# A nanobody against a methyltransferase DNA-binding domain

A largely helical surface poses a particular problem for a binder, because most of its backbone polar groups are already paired, leaving side chains and short loops to provide the grip. The site considered here mixed small and hydrophobic residues with charges of both signs, so a partner had to match its shape while accommodating its polar groups. It belonged to a methylated-DNA-[protein]-cysteine S-methyltransferase DNA binding domain-containing protein from Micrococcaceae, and the binder was a nanobody of 126 residues. All structures and binding effects described here were model predictions, and experiments might show otherwise.

Target sequence: MNEAGVQEPIEYGQAVHQLARLIPAGAVLSYGDVAELLGSGGPRQVGKAMALAPGGTPWWRVLRANGSIADPLMPVALEHWNEEKLALPEKKVDMNKFRWNPTPAAWDEIDILRSSLGNPKMSEMDDEL

Starting nanobody: QVQLQESGGGLVQAGGSLRLSCAASGGISRLMYMAWFRQAPGKAREFAAGIVVLTGTTDYEDSVKGRFTISRDNAKNTMYLQMNSLKPEDTAVYYCAALPLFGDDPSRSADDYDYWGKGTQVTVSS

Predicted complex (target, then binder):
Amino acid sequence: MNEAGVQEPIEYGQAVHQLARLIPAGAVLSYGDVAELLGSGGPRQVGKAMALAPGGTPWWRVLRANGSIADPLMPVALEHWNEEKLALPEKKVDMNKFRWNPTPAAWDEIDILRSSLGNPKMSEMDDEL
Amino acid sequence: QVQLQESGGGLVQAGGSLRLSCAASGGISRLMYMAWFRQAPGKAREFAAGIVVLTGTTDYEDSVKGRFTISRDNAKNTMYLQMNSLKPEDTAVYYCAALPLFGDDPSRSADDYDYWGKGTQVTVSS
Repeated sequence: MNEAGVQEPIEYGQAVHQLARLIPAGAVLSYGDVAELLGSGGPRQVGKAMALAPGGTPWWRVLRANGSIADPLMPVALEHWNEEKLALPEKKVDMNKFRWNPTPAAWDEIDILRSSLGNPKMSEMDDEL
Repeated sequence: QVQLQESGGGLVQAGGSLRLSCAASGGISRLMYMAWFRQAPGKAREFAAGIVVLTGTTDYEDSVKGRFTISRDNAKNTMYLQMNSLKPEDTAVYYCAALPLFGDDPSRSADDYDYWGKGTQVTVSS
């Protein structure tokens, strides 16, 4: 539906890429966190989509649940993590400390992505408590 | 959608050279591992060479080391296999393949690859 002027269907991979671009420097999500925020899919779908991310997508901010990334990507990811003050001596990110907590404006953007995938908005789900 | 298309195969005499190309129509993400596999008649599809797109780090099966060179051109979304000093044993269908680097590390096992081209025939005559 087009009422809110924003409910154009989009491909899941596009939604993953757009969500990843919202993650600010110094914050991270796991693959599972991305799927949860989008309201559909799972870590495997997110990971495959991230492997196809266009240039400029901050792929080093979307990680395994334990804060690690594939070994071949690690040298480049470490540079970004050091710049963003995320790196641990174990070459991982502390997911509990740096997991993204979206601002209200970011939640509005996430709701647009959720609606574009045909999923309920987070604002509507919060009202059900 | 990644679609892979090989080209550059053909007939060549032993000792000759060929250059294979693999074009990726969905674009090559820097987060991919890309590889060439080959399948000789009556044999399983086997790893020949691989490259980490992000870093350019390469891996070669022992029988092709020193003769084959894998490379990529990110501006053209193309991976290459330069094959020199070809032998009749190199006769095979050559496949381009890609493996997303997320949760998984590079692999020589064909079963781990998500994306495949249709293959290009290389025939080396004695």

Residues were numbered sequentially along each chain, not by an antibody convention. In the starting model, the nanobody's first binding loop, CDR1, lay against target Ala51 and Leu52 and reached Trp59 and Leu73. CDR2 met target Trp59, Pro72, Leu73 and Val76, while CDR3 stretched from target Tyr31 and Arg44 to Arg64, Asp71 and Pro72. Each mutant carried one mutation in the nanobody and was compared with the running best, initially the starting design.

1. Ser29Gln lengthened a polar side chain in CDR1, where serine had formed a hydrogen bond to the backbone of target Ala51 and rested against Leu52. The mutant was predicted to bind about as tightly as the starting design, which remained the running best. Glutamine kept the contact with Leu52 but lost the hydrogen bond, while the backbone of nanobody Phe102 gained one to target Tyr31. Either these changes offset each other or neither counted for much.

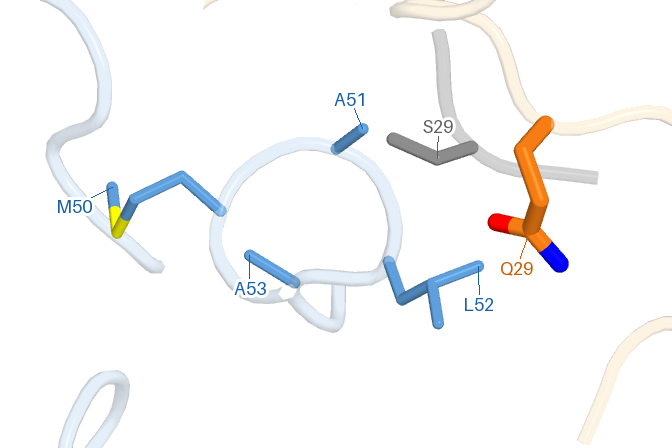
Ser29Gln beside target Met50, Ala51, Leu52 and Ala53, with the old side chain in gray, the new one in orange and the target's residues in blue. These views use one predicted model apiece and draw its polar contacts as dashes; the discussion ignores those that don't recur across predictions.

2. Leu54Lys introduced a positive charge into CDR2, at a leucine that had nestled against target Trp59, Leu73 and Val76. Predicted binding was much weaker, and the mutation was dropped. The mutant could not be placed reliably on the target, so its contacts were unknown. The three target side chains formed a hydrophobic patch, which probably offered lysine's ammonium group little in exchange for the water it would have to shed.

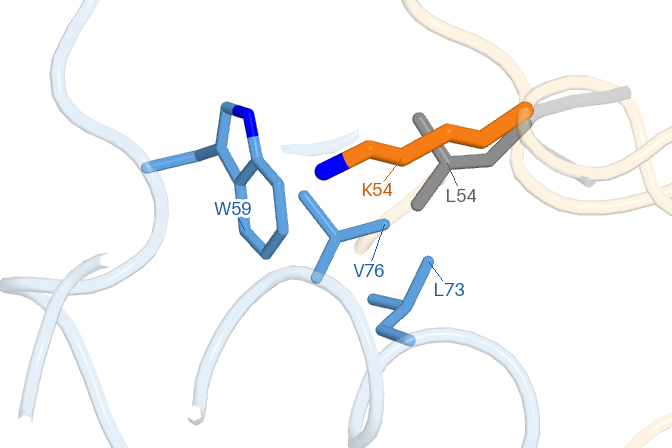
Leu54Lys laid onto the earlier design's pose, with target Trp59, Leu73 and Val76.

3. Val52Lys replaced a compact, branched CDR2 residue that had leaned on the ring of target Pro72. This mutant was predicted to bind far more weakly than the running best and was set aside. No dependable binding arrangement emerged. Although target Asp71 lay nearby as a possible partner for a positive charge, the result suggested that a close nonpolar fit against the proline was worth more.

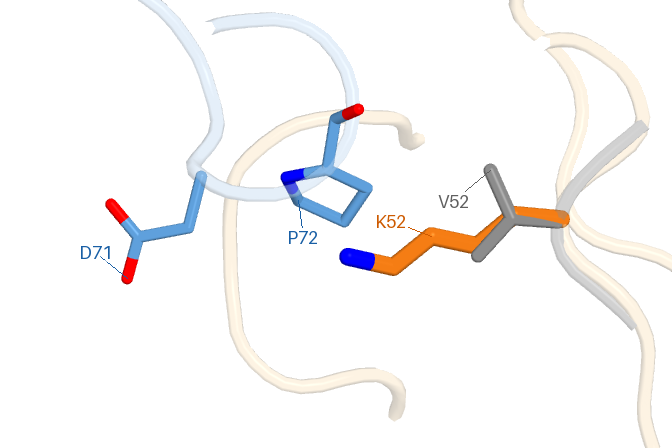
Val52Lys superimposed on the earlier design's pose, near target Asp71 and Pro72.

4. Tyr33Gln exchanged an aromatic ring in CDR1 for a flexible amide, at a position that had made no persistent contact with the target. The prediction was for much weaker binding, and tyrosine was retained. The mutant's position on the target was uncertain, and the interface contacts did not explain the loss. One possibility was that the ring supported the nanobody's own binding loops.

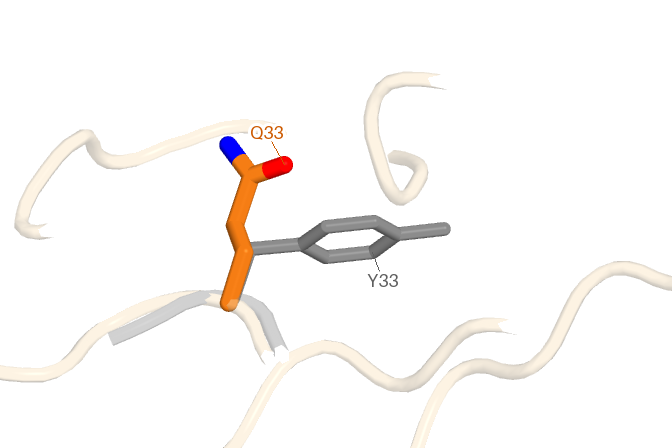
Tyr33Gln laid onto the earlier design's pose, with no target residue close enough to be drawn.

5. Asp105Arg reversed a charge in CDR3. The aspartate had touched target Asp71 and formed a hydrogen bond to its backbone, which brought two negative charges close together. The mutant was predicted to bind more weakly, leaving the running best unchanged, and its docking was too uncertain to yield contacts. Arginine might have been expected to complement Asp71, but target Arg64 also bordered this position. The reversal may have traded one repulsion for another while removing a useful hydrogen-bond acceptor.

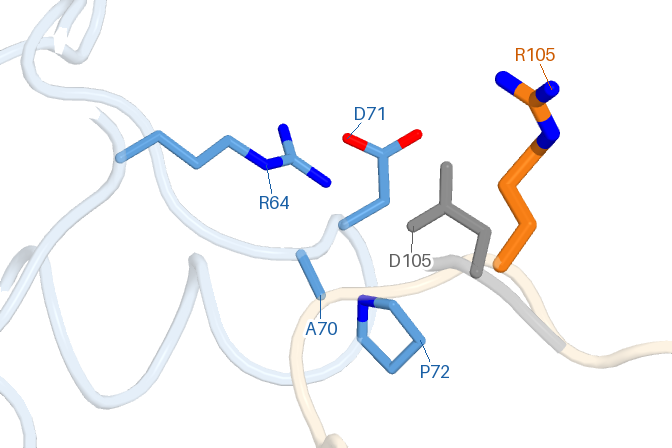
Asp105Arg superimposed on the earlier design's pose, among target Arg64, Ala70, Asp71 and Pro72.

6. Phe102Gly removed a CDR3 ring that had lain against target Tyr31, Arg44, Gly47 and Ala51. The mutant was predicted to bind much more tightly and became the running best. Glycine only grazed target Tyr31, Gly47, Lys48 and Ala51, and nanobody Val2 and Met32 lost their contacts with target Leu52 and Ala51, respectively. However, the backbone of the neighboring Gly103 gained a hydrogen bond to target Tyr31. With no side chain and greater conformational freedom, glycine probably let the loop settle in a way that the ring had obstructed.

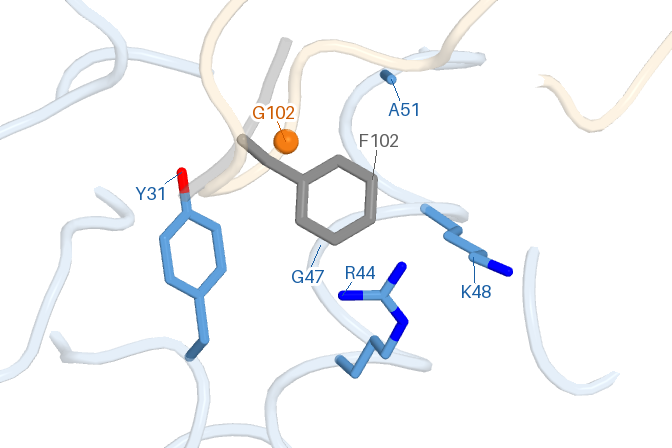
Phe102Gly beside target Tyr31, Arg44, Gly47, Lys48 and Ala51.

7. Leu54Gly stripped away the CDR2 side chain that had covered target Trp59, Leu73 and Val76. Binding was predicted to be far weaker, so leucine stayed. The model offered no trustworthy placement for this mutant. Taken with the lysine result, this suggested that the patch needed a hydrophobic partner, which neither a charged chain nor bare backbone could supply. Glycine may also have loosened the loop.

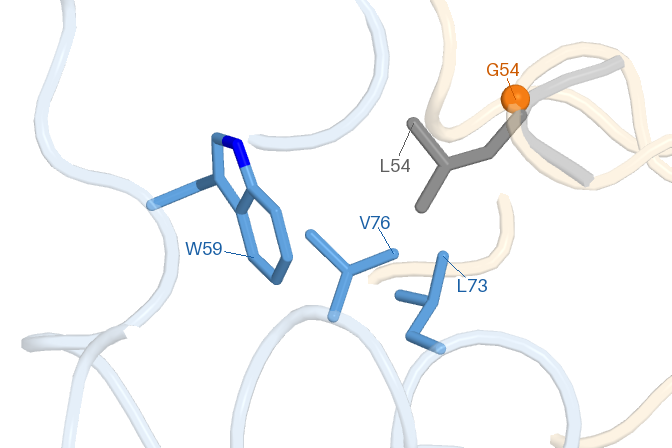
Leu54Gly with target Trp59, Leu73 and Val76.

8. Gly103Phe added a ring to a CDR3 residue whose backbone had formed hydrogen bonds to target Tyr31 and Arg64. Tighter binding was predicted, and this mutant, which also carried Gly102, became the running best. Phenylalanine preserved those bonds and laid its ring against target Tyr31, Pro43 and Arg44. Nanobody Gly102 gained a backbone-to-backbone hydrogen bond with target Ala70, and nanobody Asp105 shifted its side-chain packing from target Asp71 to Ala70. The gain probably came from burying aromatic and aliphatic surface while the loop remained anchored through its backbone. A ring thus appeared to fit better here than it had one position earlier.

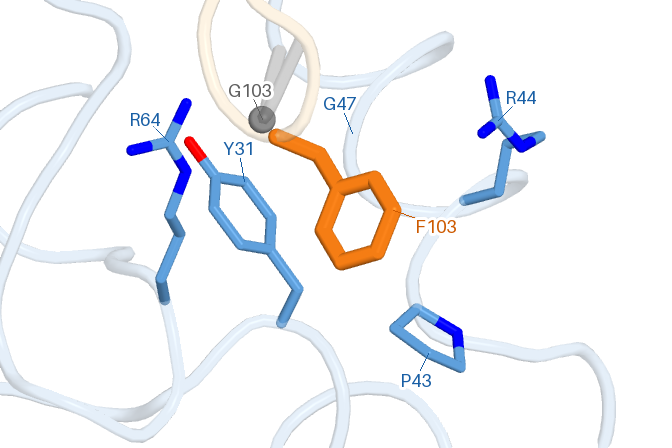
Gly103Phe among target Tyr31, Pro43, Arg44, Gly47 and Arg64.

9. Gly102Trp put the largest side chain on the CDR3 residue whose backbone had paired with that of target Ala70. The mutant was predicted to bind much more weakly than the running best and was not kept. Tryptophan touched target Tyr31 and Gly47 and formed a backbone hydrogen bond to Tyr31, while nanobody Leu54 regained a contact with target Trp59. But the Ala70 bond disappeared, and nanobody Phe103 lost both its hydrogen bond to target Tyr31 and its contact with Arg44. The indole seemed to have made room for itself at its neighbor's expense.

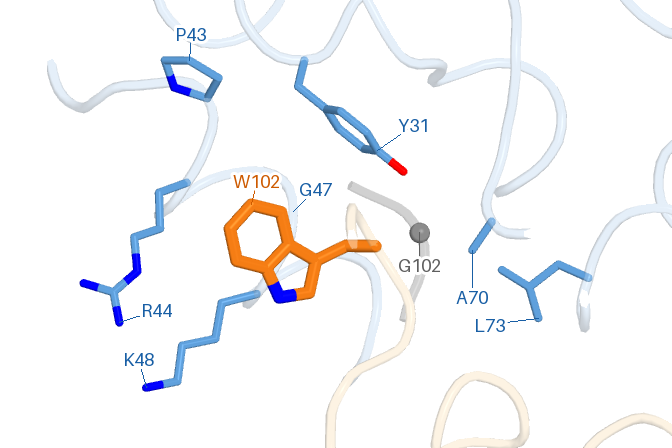
Gly102Trp with target Tyr31, Pro43, Arg44, Gly47, Lys48, Ala70 and Leu73.

10. Val52Ser substituted a small hydroxyl-bearing side chain for the CDR2 valine that had rested on target Pro72. Predicted binding weakened greatly, and valine was retained. Serine made no lasting contact with the target, and over in CDR3, Phe103 lost its backbone hydrogen bond to target Tyr31. Since a long charged residue and a short polar one had both fared poorly, valine's nonpolar fit probably helped to seat the nanobody as a whole.

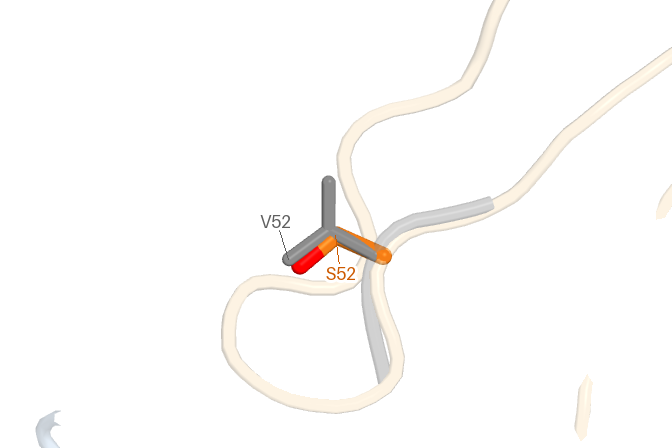
Val52Ser with the old binder laid onto the new pose, where no target residue is close enough to be drawn.

11. Gly102Phe restored the original ring, now next to Phe103, in place of the glycine that had bonded to the backbone of target Ala70. Much weaker binding was predicted, and the running best stood. The ring met target Tyr31, Gly47, Met50 and Ala51, and nanobody Val2, Met32 and Leu54 recovered their contacts with target Leu52, Ala51 and Trp59, respectively. In exchange, the Ala70 hydrogen bond was lost, nanobody Asp105 no longer pressed against Ala70, and Phe103 gave up its bond to Tyr31. The added hydrophobic contact apparently could not compensate for disturbing the seating of CDR3.

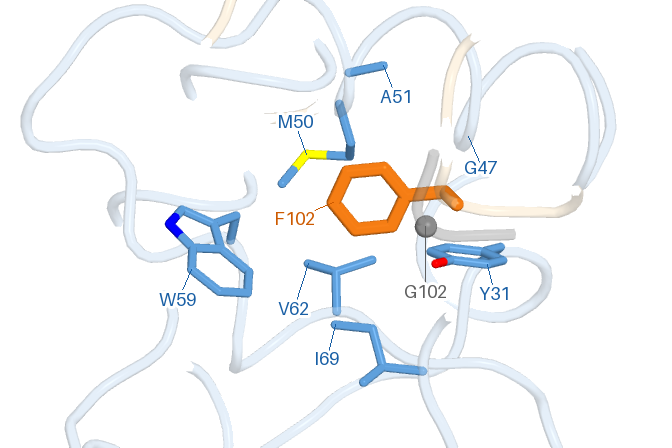
Gly102Phe among target Tyr31, Gly47, Met50, Ala51, Trp59, Val62 and Ile69.

12. Gly102Leu placed a branched aliphatic side chain on the same glycine, the backbone partner of target Ala70. This mutant too was predicted to bind far more weakly, and glycine was kept. Leucine reached target Tyr31, Met50, Ala51, Trp59, Ile69 and Leu73, retained the Ala70 bond and added a backbone hydrogen bond to Tyr31. Yet nanobody Leu101 lost contact with target Pro72, and Phe103 again lost its bond to Tyr31. Loss of the Ala70 bond therefore could not be the common explanation at this position. Tryptophan, phenylalanine and leucine had all cost Phe103 its Tyr31 bond, suggesting that bulk at 102 displaced the adjoining backbone.

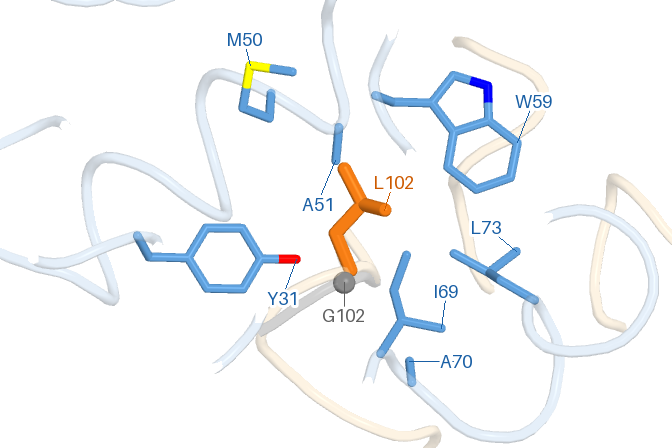
Gly102Leu among target Tyr31, Met50, Ala51, Trp59, Ile69, Ala70 and Leu73.

13. Asp114Tyr replaced an acidic residue late in CDR3 that had lain against target Lys48. Predicted binding was essentially unchanged, and the mutation was not carried forward. Tyrosine maintained the Lys48 contact and formed a hydrogen bond to target Arg44, while nanobody Tyr115 also came to touch Lys48. These additions may merely have balanced the removal of a negative charge from a basic part of the target.

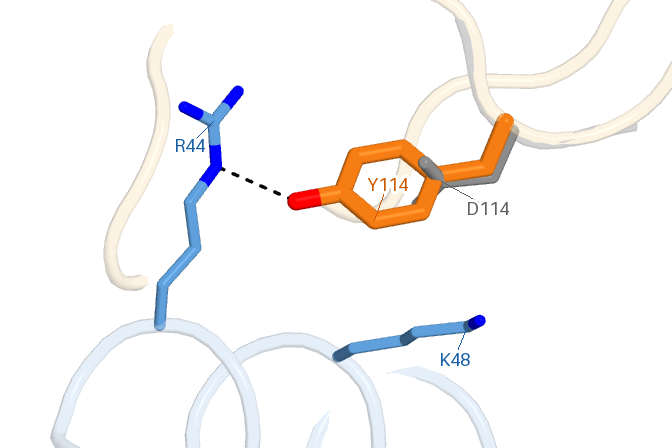
Asp114Tyr beside target Arg44 and Lys48.

14. Asp105Thr neutralized a CDR3 residue that, in the running best, had formed a salt bridge with target Arg64, touched Ala70 and made a hydrogen bond to the backbone of Asp71, still close to that residue's negative charge. The mutant was predicted to bind more weakly and was discarded. Threonine merely brushed target Arg64, Ala70, Asp71 and Pro72. Relieving the repulsion was apparently not worth the loss of the salt bridge and hydrogen bond, in keeping with the earlier arginine result.

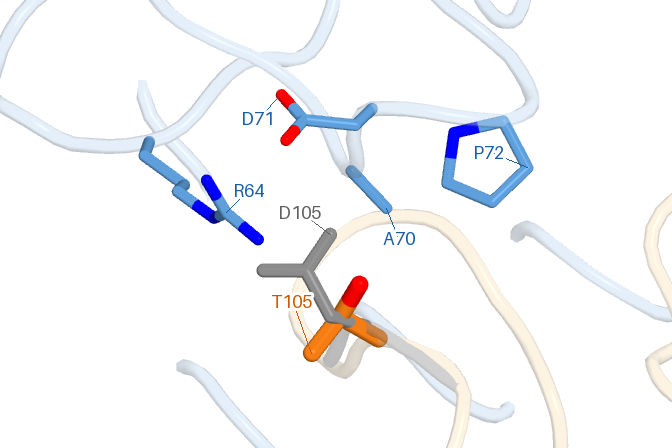
Asp105Thr near target Arg64, Ala70, Asp71 and Pro72.

15. Asp105Glu lengthened by one methylene group the side chain that had linked target Arg64 to the Asp71 backbone and touched Ala70. The mutant was predicted to bind more tightly and took over as the running best. Glutamate kept the salt bridge and the hydrogen bond, lay against both Ala70 and Asp71, and no longer held its charge close to that of Asp71. The extra reach probably eased the repulsion while preserving the attractions that neither arginine nor threonine could reproduce.

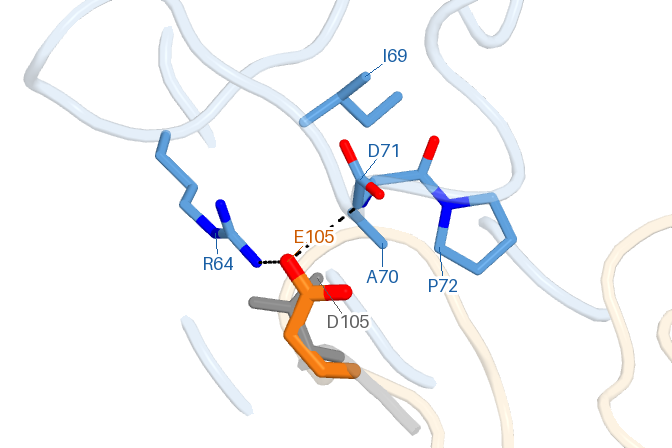
Asp105Glu among target Arg64, Ile69, Ala70, Asp71 and Pro72.

The best design overall combined Phe102Gly, Gly103Phe and Asp105Glu, all in CDR3. It was predicted to bind much more tightly than the starting nanobody, and its interface was modelled with confidence. In that model, nanobody Asp104 and Asp114 also formed salt bridges with target Arg44 and Lys48, respectively.

Final nanobody: QVQLQESGGGLVQAGGSLRLSCAASGGISRLMYMAWFRQAPGKAREFAAGIVVLTGTTDYEDSVKGRFTISRDNAKNTMYLQMNSLKPEDTAVYYCAALPLGFDEPSRSADDYDYWGKGTQVTVSS

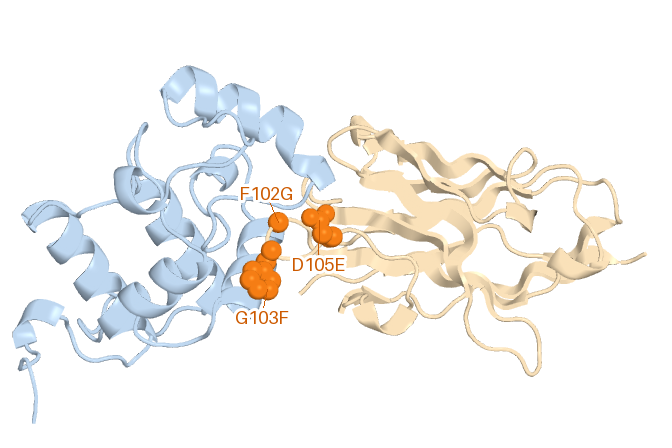
The whole final complex, with the target in pale blue, the nanobody in pale orange and the side chains that differ from the start as orange spheres.

For this target, the predictions favored a binder with hydrophobic side chains in CDR2 and a closely seated CDR3. They called for leucine at 54 over target Trp59, Leu73 and Val76, and valine at 52 against target Pro72. In CDR3 they favored glycine at 102, next to an aromatic residue at 103 whose ring met target Tyr31, Pro43 and Arg44 and whose backbone bonded to Tyr31 and Arg64. Position 105 did best with an acid, preferably glutamate, that could reach target Arg64 and the Asp71 backbone while keeping clear of the Asp71 charge. Nanobody Leu31, Leu101 and Pro106 added nonpolar contact but were not varied, and positions 29 and 114 each tolerated the substitution tried. The predictions argued against charged or very small residues at 52 and 54, against losing the negative charge at 105, against replacing Tyr33 with glutamine despite its lack of steady target contact, and against bulk at 102, however well that side chain itself seemed to fit.